The starting design was an antibody Fv directed at ClpS, a bacterial adapter protein for the ATP-dependent Clp protease.

Target: MPKGKPRAKPEGDVEVVTEKGTRTEKPRLWRVILHNDDYTTMEFVIEVLTSVFNKTAAEATDLMWQVHRRGACVAGVYTHEVAETKIGRVEAMAREAEFPFLATMERDE

Starting Fv: VH: QVQLVESGGGVVQPGRSLRLSCAASGFTFSEYAMHWVRQAPGKGLEWVALIRSGLDRKYYSDSVKGRFTISRDNSKNTLYLQLKSLRPDDTAVYYCVGRMYDDNDELIDHWGQGTLVTVSS VL: DIQMTQSPSSLSASIGDRVTITCRASRHIYRLLNWYQHKPGRAPKLLIYEASNLQAGVPSRFSGSGSGTDFTFTISSLQPEDFATYYCQQDLSNPSAFGGGTKVDIK

Modelled complex:
Amino acid sequence: MPKGKPRAKPEGDVEVVTEKGTRTEKPRLWRVILHNDDYTTMEFVIEVLTSVFNKTAAEATDLMWQVHRRGACVAGVYTHEVAETKIGRVEAMAREAEFPFLATMERDE
Amino acid sequence: QVQLVESGGGVVQPGRSLRLSCAASGFTFSEYAMHWVRQAPGKGLEWVALIRSGLDRKYYSDSVKGRFTISRDNSKNTLYLQLKSLRPDDTAVYYCVGRMYDDNDELIDHWGQGTLVTVSS
Amino acid sequence: DIQMTQSPSSLSASIGDRVTITCRASRHIYRLLNWYQHKPGRAPKLLIYEASNLQAGVPSRFSGSGSGTDFTFTISSLQPEDFATYYCQQDLSNPSAFGGGTKVDIK
Repeated sequence: MPKGKPRAKPEGDVEVVTEKGTRTEKPRLWRVILHNDDYTTMEFVIEVLTSVFNKTAAEATDLMWQVHRRGACVAGVYTHEVAETKIGRVEAMAREAEFPFLATMERDE
Repeated sequence: QVQLVESGGGVVQPGRSLRLSCAASGFTFSEYAMHWVRQAPGKGLEWVALIRSGLDRKYYSDSVKGRFTISRDNSKNTLYLQLKSLRPDDTAVYYCVGRMYDDNDELIDHWGQGTLVTVSS
Repeated sequence: DIQMTQSPSSLSASIGDRVTITCRASRHIYRLLNWYQHKPGRAPKLLIYEASNLQAGVPSRFSGSGSGTDFTFTISSLQPEDFATYYCQQDLSNPSAFGGGTKVDIK
């Protein structure tokens, strides 16, 4: 499968900061990345996207094709605790289904 | 109005079979993961089985694996549990449960009223 | 499989008491723990999902906390309608599991 890292813009609120003055720190957001492999079925990827990341069937299908063609997709952007929990859900589902399906998180920017 | 209505419970002898049904209305059934949960008299809640939305993946507790089969028919908005090789300790109220997280990551959790299965000689 | 150890198995309390129930998971489950109330003759009712999130319509005297393996459920001031059995449930992986339950009786 072709590989690539999808990128998405943050969904969270962005506080205005002054260029030269005191800064108001915004919450740091994390993107959750789903990675392609040779064993995980397309139907399982769709199930993860709909059940963990609340995608519609159409959105999940589009993202599943991104994983297949580009090697990864951004499943969503969340606060650190929420992203970590969603990765935990994906790992549990993958373990149950005996797939090597991998979810990771990275800072969004 | 959301409803889950179980049916098919009754009194049966050990070794016999029953089929439970759960009719769903008031929500998009195909989007929900569907569960069976039971409670034996005087006992706690026990998770029994799950069938996920989107896929025909099925999961069972060890106590029923190999004897019970969960299934769903999305065109009829109906969940099923086929109970085979019934034992007296399968005596319980069986609940149908639908679960999904919405767009705000809030849990949607629907329960039926339960149907009683009694396994006795 | 993930086992849930709930304590105490029963307790007696008076109206107005603070009631605390604990639940321990056999492995890390993040915040993926639910709390249910169950009264005889009724379906179980979800009170709290993801350790601390109160379900819509549930009174604010109910609360939950914890993450990882150790979780706590609290009724800040027990009311007559709160006499029931309470269950935790891990919502991370299948097969799922309920705790053994805590029956809250009138003292």

The structures and binding outcomes here were all computed, and none was measured. Numbering runs sequentially along each chain. Binder residues carry a VH or VL label, and unlabelled ones belong to the target.

The Fv sat across a mostly helical surface. CDR-H2 lay against E43 and E47, while CDR-H3 reached N54, K86 and R89. The VL loops followed the helix from E81 to E96, with VL D91 forming a salt bridge to R89. This design served as the first lead.

## Round 1: VL 31, 32 and 92

The swaps were VL R31N, L32I and L92Q. VL R31 had formed a salt bridge with E81, VL L32 had rested on T85 and R89, and VL L92 had touched A92.

The set was predicted to underperform the current lead badly and was dropped. It could not be placed reliably on the target. Giving up a charge pair while altering both leucines may have loosened the VL side.

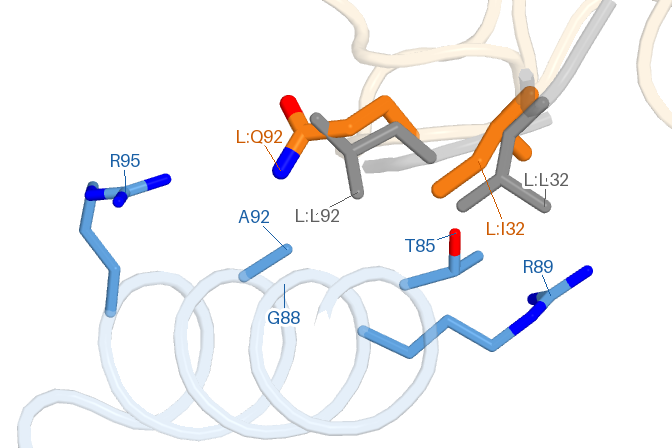
VL L32I and L92Q are overlaid on the earlier pose near T85, R89 and A92, with old side chains gray, new ones orange and target residues blue. Only one of the repeated predictions is pictured each time, with dashes for its possible hydrogen bonds; a bond that most other predictions lack is treated as absent in the text.

## Round 2: VH 101 and 105, VL 92

Next came VH Y101W, VH D105Y and VL L92Y. VH Y101 had hydrogen-bonded to R89, VH D105 had engaged N54 and K86, and VL L92 had met A92.

These swaps probably left the binder holding less tightly, by the prediction, and were discarded. No dependable pose emerged. Tyrosine cannot replace the charge of VH D105, and the larger rings may have crowded the interface.

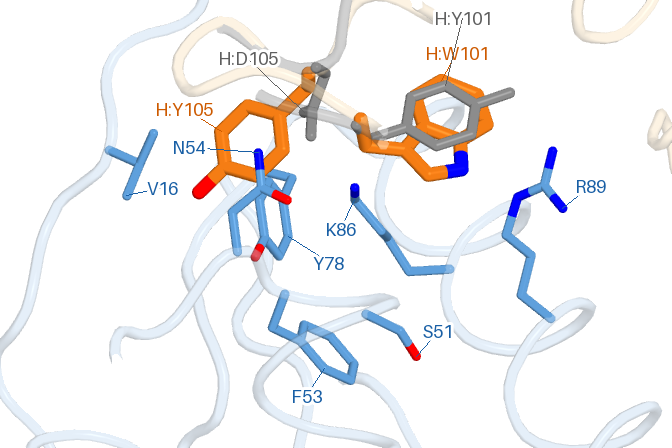
VH D105Y and Y101W are shown near N54, K86 and R89.

## Round 3: VH 53, VL 91

VH S53D was paired with VL D91N. The serine had no lasting contact, whereas VL D91 held R89 through a salt bridge and a backbone hydrogen bond.

All told, the variant was predicted to bind far more weakly, so the lead stayed. Its placement was uncertain. Asparagine keeps roughly the shape of aspartate without the charge, which suggests the salt bridge mattered, though the added VH acid could also have hurt.

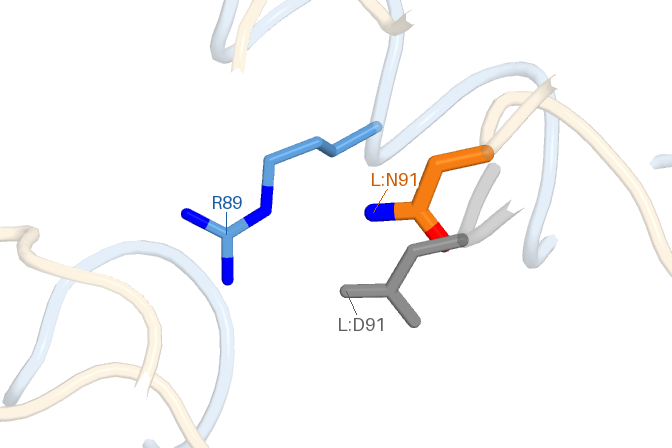
VL D91N is shown beside R89.

## Round 4: VH 102, VL 94

This round combined VH D102L and VL N94R. The old residues had made backbone hydrogen bonds to N54 and E96, respectively.

Benchmarked against the current lead, the pair ranked far lower for predicted binding and was set aside. It had no trustworthy pose. Backbone bonds can survive a side-chain change, so the contacts offered little explanation.

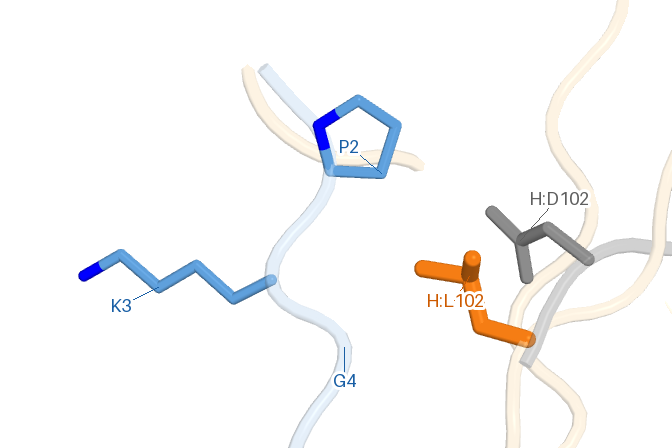
VH D102L is shown with target residues P2, K3 and G4.

## Round 5: VH 54, VL 32 and 94

The swaps were VH G54K, VL L32Y and VL N94K. VH G54 had no regular partner, VL L32 lay against T85 and R89, and VL N94 bonded to E96.

Binding was expected to fall sharply, and nothing was kept. The binding arrangement was unresolved. One possibility is that tyrosine was too bulky for the space beside R89.

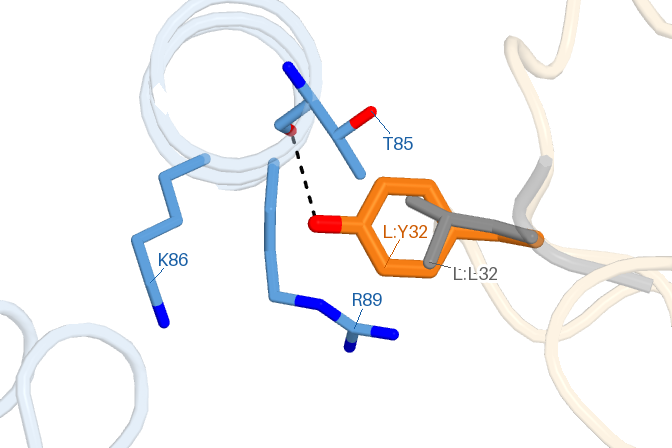
VL L32Y is shown near T85, K86 and R89.

## Round 6: VH 54 and 55

VH G54F and L55P changed neighbors in CDR-H2. The glycine had made no consistent contact, and the leucine had leaned on E43 and E47.

The pair was predicted to outperform the current lead by a wide margin and replaced it. VH F54 settled against I46 and A57, with a backbone hydrogen bond to T50. VH P55 kept the leucine's partners and added I46. Elsewhere, VH R52 gained S51 and VL L92 gained R89, while VL N94 lost its bond to E96.

The ring likely covered a hydrophobic patch that glycine had left bare, and proline may have stiffened the loop. Their separate shares were unknown.

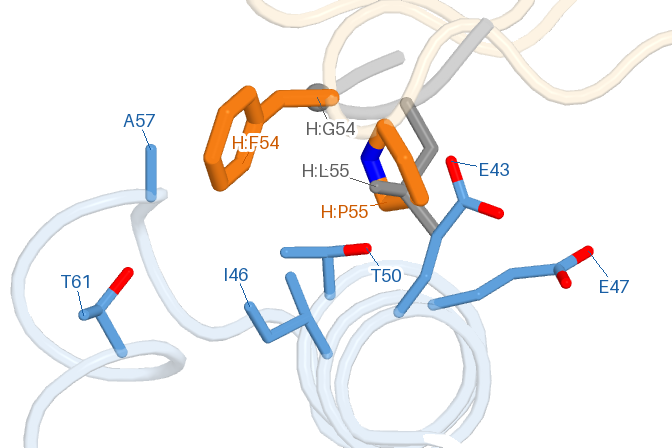
VH L55P and G54F are shown near E43, I46, E47, T50 and A57, with the old binder overlaid on the new pose.

## Round 7: VH 53, VL 31

VH S53G came with VL R31I. The serine still lacked a stable partner, and the arginine was paired with E81.

The swaps probably tightened binding, according to the model, and both were carried forward. VL I31 lay against E81 and T85. VH G53 made no lasting contact, VH Y101 picked up N54, and VH D105 lost its salt bridge to K86.

An exposed salt bridge often earns little because water competes for both charges, so nonpolar contact may have served better here. Glycine could also have eased the turn before VH F54.

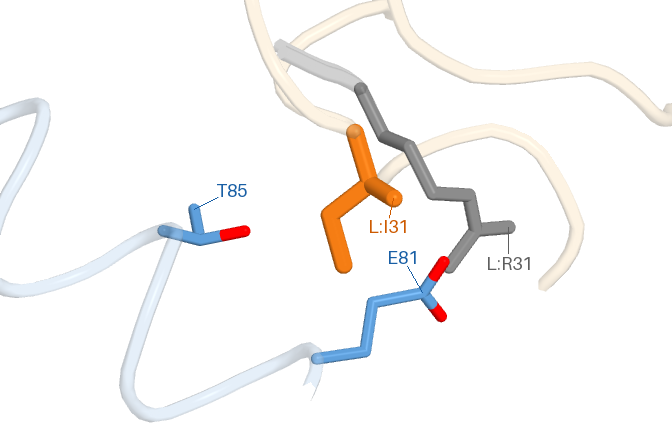
VL R31I is shown beside E81 and T85.

## Round 8: VH 57, VL 31

The swaps were VH R57I and VL I31L. In the current lead, VH R57 formed a salt bridge with E47, and VL I31 touched E81 and T85.

All told, predicted binding was about the same, and the lead was retained. VH I57 gave up the charge pair but touched E43 and E47, while VL L31 kept only E81. Either both swaps were mild or their effects offset each other.

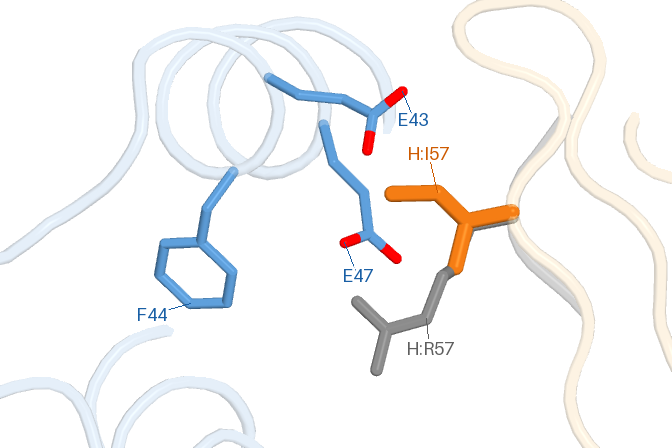
VH R57I is shown near E43, F44 and E47.

## Round 9: VH 59, VL 31 and 32

This set was VH Y59F, VL I31Q and VL L32I. VH Y59 now hydrogen-bonded to E47, VL I31 met E81 and T85, and VL L32 met T85 and R89.

Against the current lead, it ranked far lower for modelled binding and was dropped. VH F59, lacking the hydroxyl, lost the E47 bond and touched E96. VL Q31 only grazed its partners, VL I32 kept the leucine's, and VL Y30 lost T85.

CDR-H3 regained some starting contacts, including the K86 salt bridge. Those apparently could not offset the missing hydroxyl and looser CDR-L1.

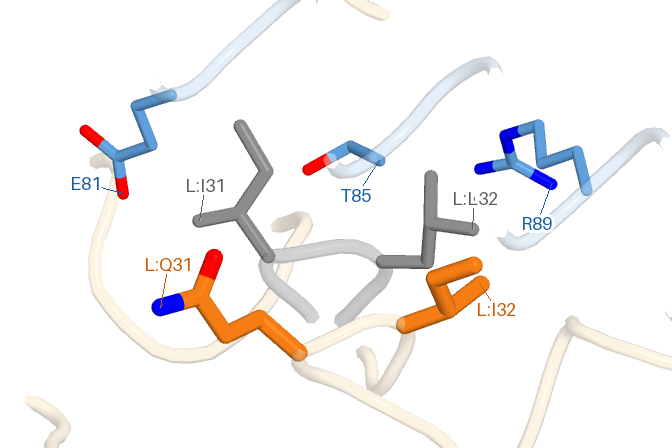
VL L32I and I31Q are shown near E81, T85 and R89.

## Round 10: VH 109, VL 30

VH D109E was combined with VL Y30S. The aspartate had no regular target contact, while the tyrosine covered E84, T85 and G88.

The model expected binding to drop steeply, so the lead stood. Neither new residue held a contact and the pose shifted, with VL I31 losing E81 and VH Y101 losing N54. Glycine leaves an open spot on a helix where a ring can lie, and serine was probably too small to cover G88.

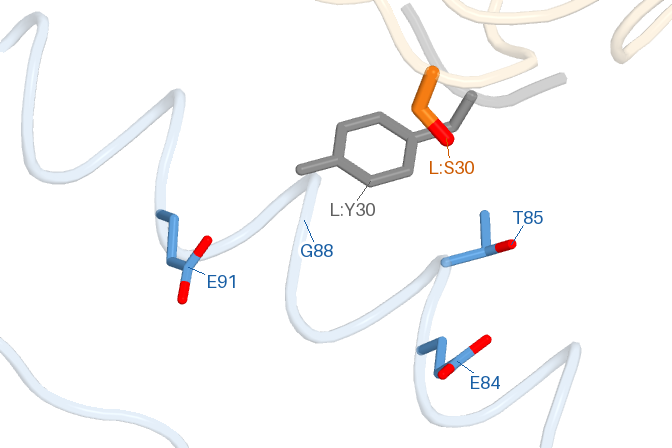
VL Y30S is shown near E84, T85, G88 and E91.

## Round 11: VH 55, VL 32 and 91

The swaps were VH P55Q, VL L32F and VL D91Y. The proline had touched E43, I46 and E47, the leucine T85 and R89, and the aspartate had paired with R89.

The set was predicted to fall far short of the current lead and was discarded. No reliable pose was found. Replacing the acid and putting bulky rings around R89 was a plausible cause, though losing the proline may have contributed.

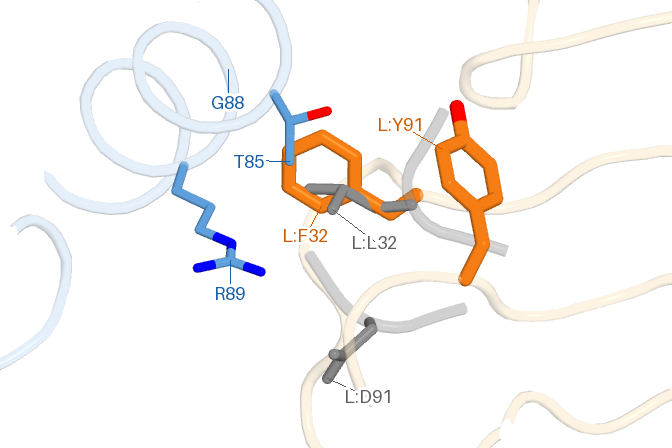
VL L32F and D91Y are shown near T85, G88 and R89.

## Round 12: VH 54, VL 30

VH F54L and VL Y30N replaced the rings lying on I46 and A57 and on E84, T85 and G88, respectively.

Predicted binding probably became much weaker, and neither swap was kept. The variant's position was unclear. Smaller side chains may have undercut the grip at both ends of the interface.

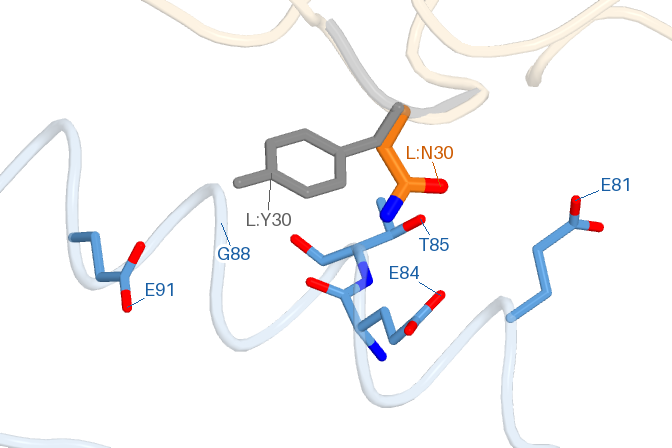
VL Y30N is overlaid on the earlier pose near E84, T85 and G88.

## Round 13: VH 101, 102 and 109

This round made VH Y101H, D102N and D109E. The tyrosine had touched N54, and neither aspartate had a persistent contact in the current lead.

All told, the variant was predicted to bind more strongly and became the lead. VH H101 stayed against N54, VH N102 brushed it, and VH E109 remained without a partner. VH D105 recovered its salt bridge to K86. A smaller ring and less negative charge may have let CDR-H3 settle, but no swap could be credited alone.

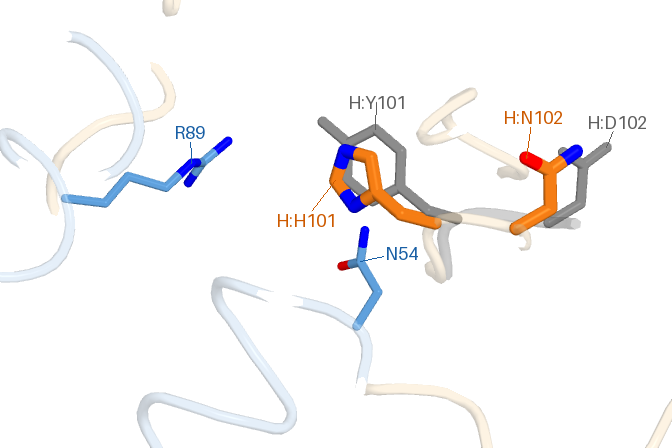
VH Y101H and D102N are shown near N54 and R89.

## Round 14: VL 31, 32 and 92

The swaps were VL I31R, L32E and L92F. Together, the old side chains had covered E81, T85, R89 and A92.

Compared with the current lead, the variant ranked far lower for computed binding and was dropped. Its pose was too uncertain to read. Although the new charges looked complementary to E81 and R89, this stretch seemed to prefer aliphatic side chains.

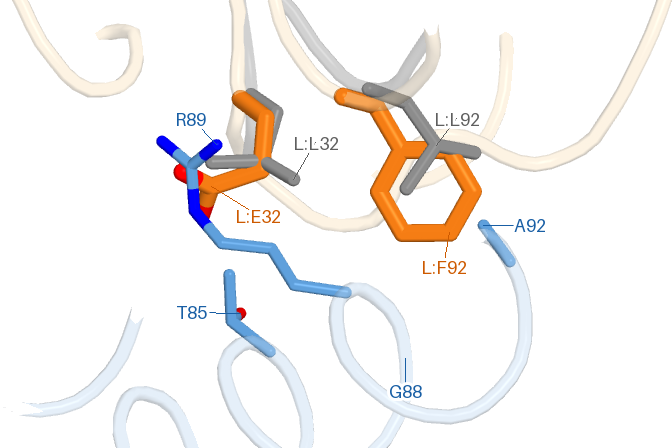
VL L92F and L32E are overlaid on the earlier pose near T85, R89 and A92.

## Round 15: VH 54 and 105

VH F54L was paired with VH D105W. The phenylalanine had contacted I46, A57 and T50, and the aspartate N54 and K86.

Binding was expected to fall a long way, and the lead was unchanged. VH L54 only skimmed T50, and VH P55 lost I46. VH W105 spread over E11, F53, N54 and Y78 without the aspartate's polar bonds. VH H101 lost N54, although VH N102 gained a backbone bond to it. The tryptophan's new surface apparently did not repay these losses.

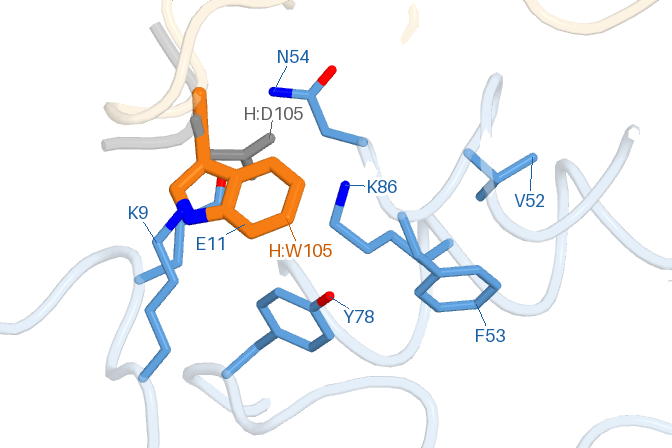
VH D105W is shown near E11, F53, N54, Y78 and K86.

## Round 16: VH 54, VL 32

VH F54V came with VL L32E. The ring had engaged I46, A57 and T50, and the leucine T85 and R89.

The pair was predicted to underperform the current lead heavily and was not kept. VH V54 retained A57 and the T50 bond but missed I46. VL E32 kept the leucine's partners and formed a salt bridge with R89, while VL D91 lost its bonds to that arginine and VL L92 lost A92. The new acid seemed to compete with the existing one rather than add to it.

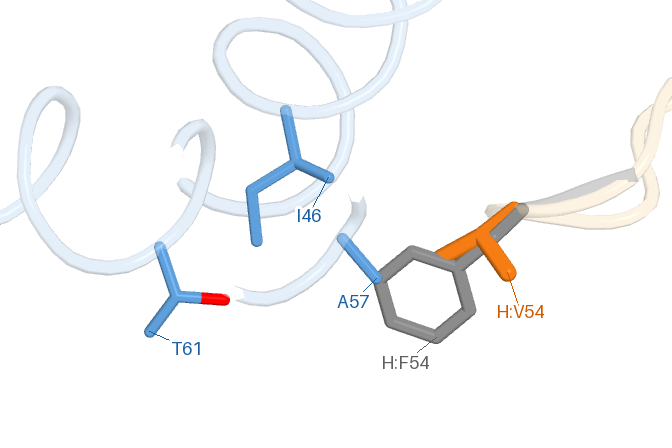
VH F54V is shown near I46, A57 and T61.

## The final design

The best design came from round 13. It carried VH S53G, G54F, L55P, Y101H, D102N and D109E, plus VL R31I. It had a confidently modelled interface and was predicted to bind far better than the start.

Final Fv: VH: QVQLVESGGGVVQPGRSLRLSCAASGFTFSEYAMHWVRQAPGKGLEWVALIRGFPDRKYYSDSVKGRFTISRDNSKNTLYLQLKSLRPDDTAVYYCVGRMHNDNDELIEHWGQGTLVTVSS VL: DIQMTQSPSSLSASIGDRVTITCRASRHIYILLNWYQHKPGRAPKLLIYEASNLQAGVPSRFSGSGSGTDFTFTISSLQPEDFATYYCQQDLSNPSAFGGGTKVDIK

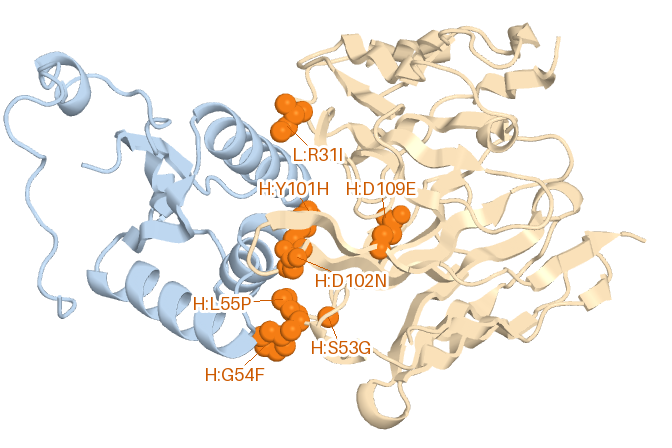
The final complex is shown with the target pale blue, the binder pale orange and the side chains that differ from the start as orange spheres.

Every round changed several residues, so preferences at single positions are inferences. The predictions favored an aromatic ring at VH 54 over I46 and A57, with proline beside it at VH 55. Nearby E47 was met by VH R52, R57 and the hydroxyl of Y59, though VH R57 appeared replaceable. In CDR-H3, they favored compact polar residues near N54 and an acid at VH 105 for K86.

On the VL side, they favored a ring at VL 30 over G88, an aliphatic residue at VL 31, and leucines at VL 32 and 92. R89 was best served by keeping VL D91, with VL E50 also pairing with it in the final model. The changes they argued against were shrinking the rings at VH 54 or VL 30, removing the acids at VL 91 or VH 105, and putting bulk or a competing charge at VL 32.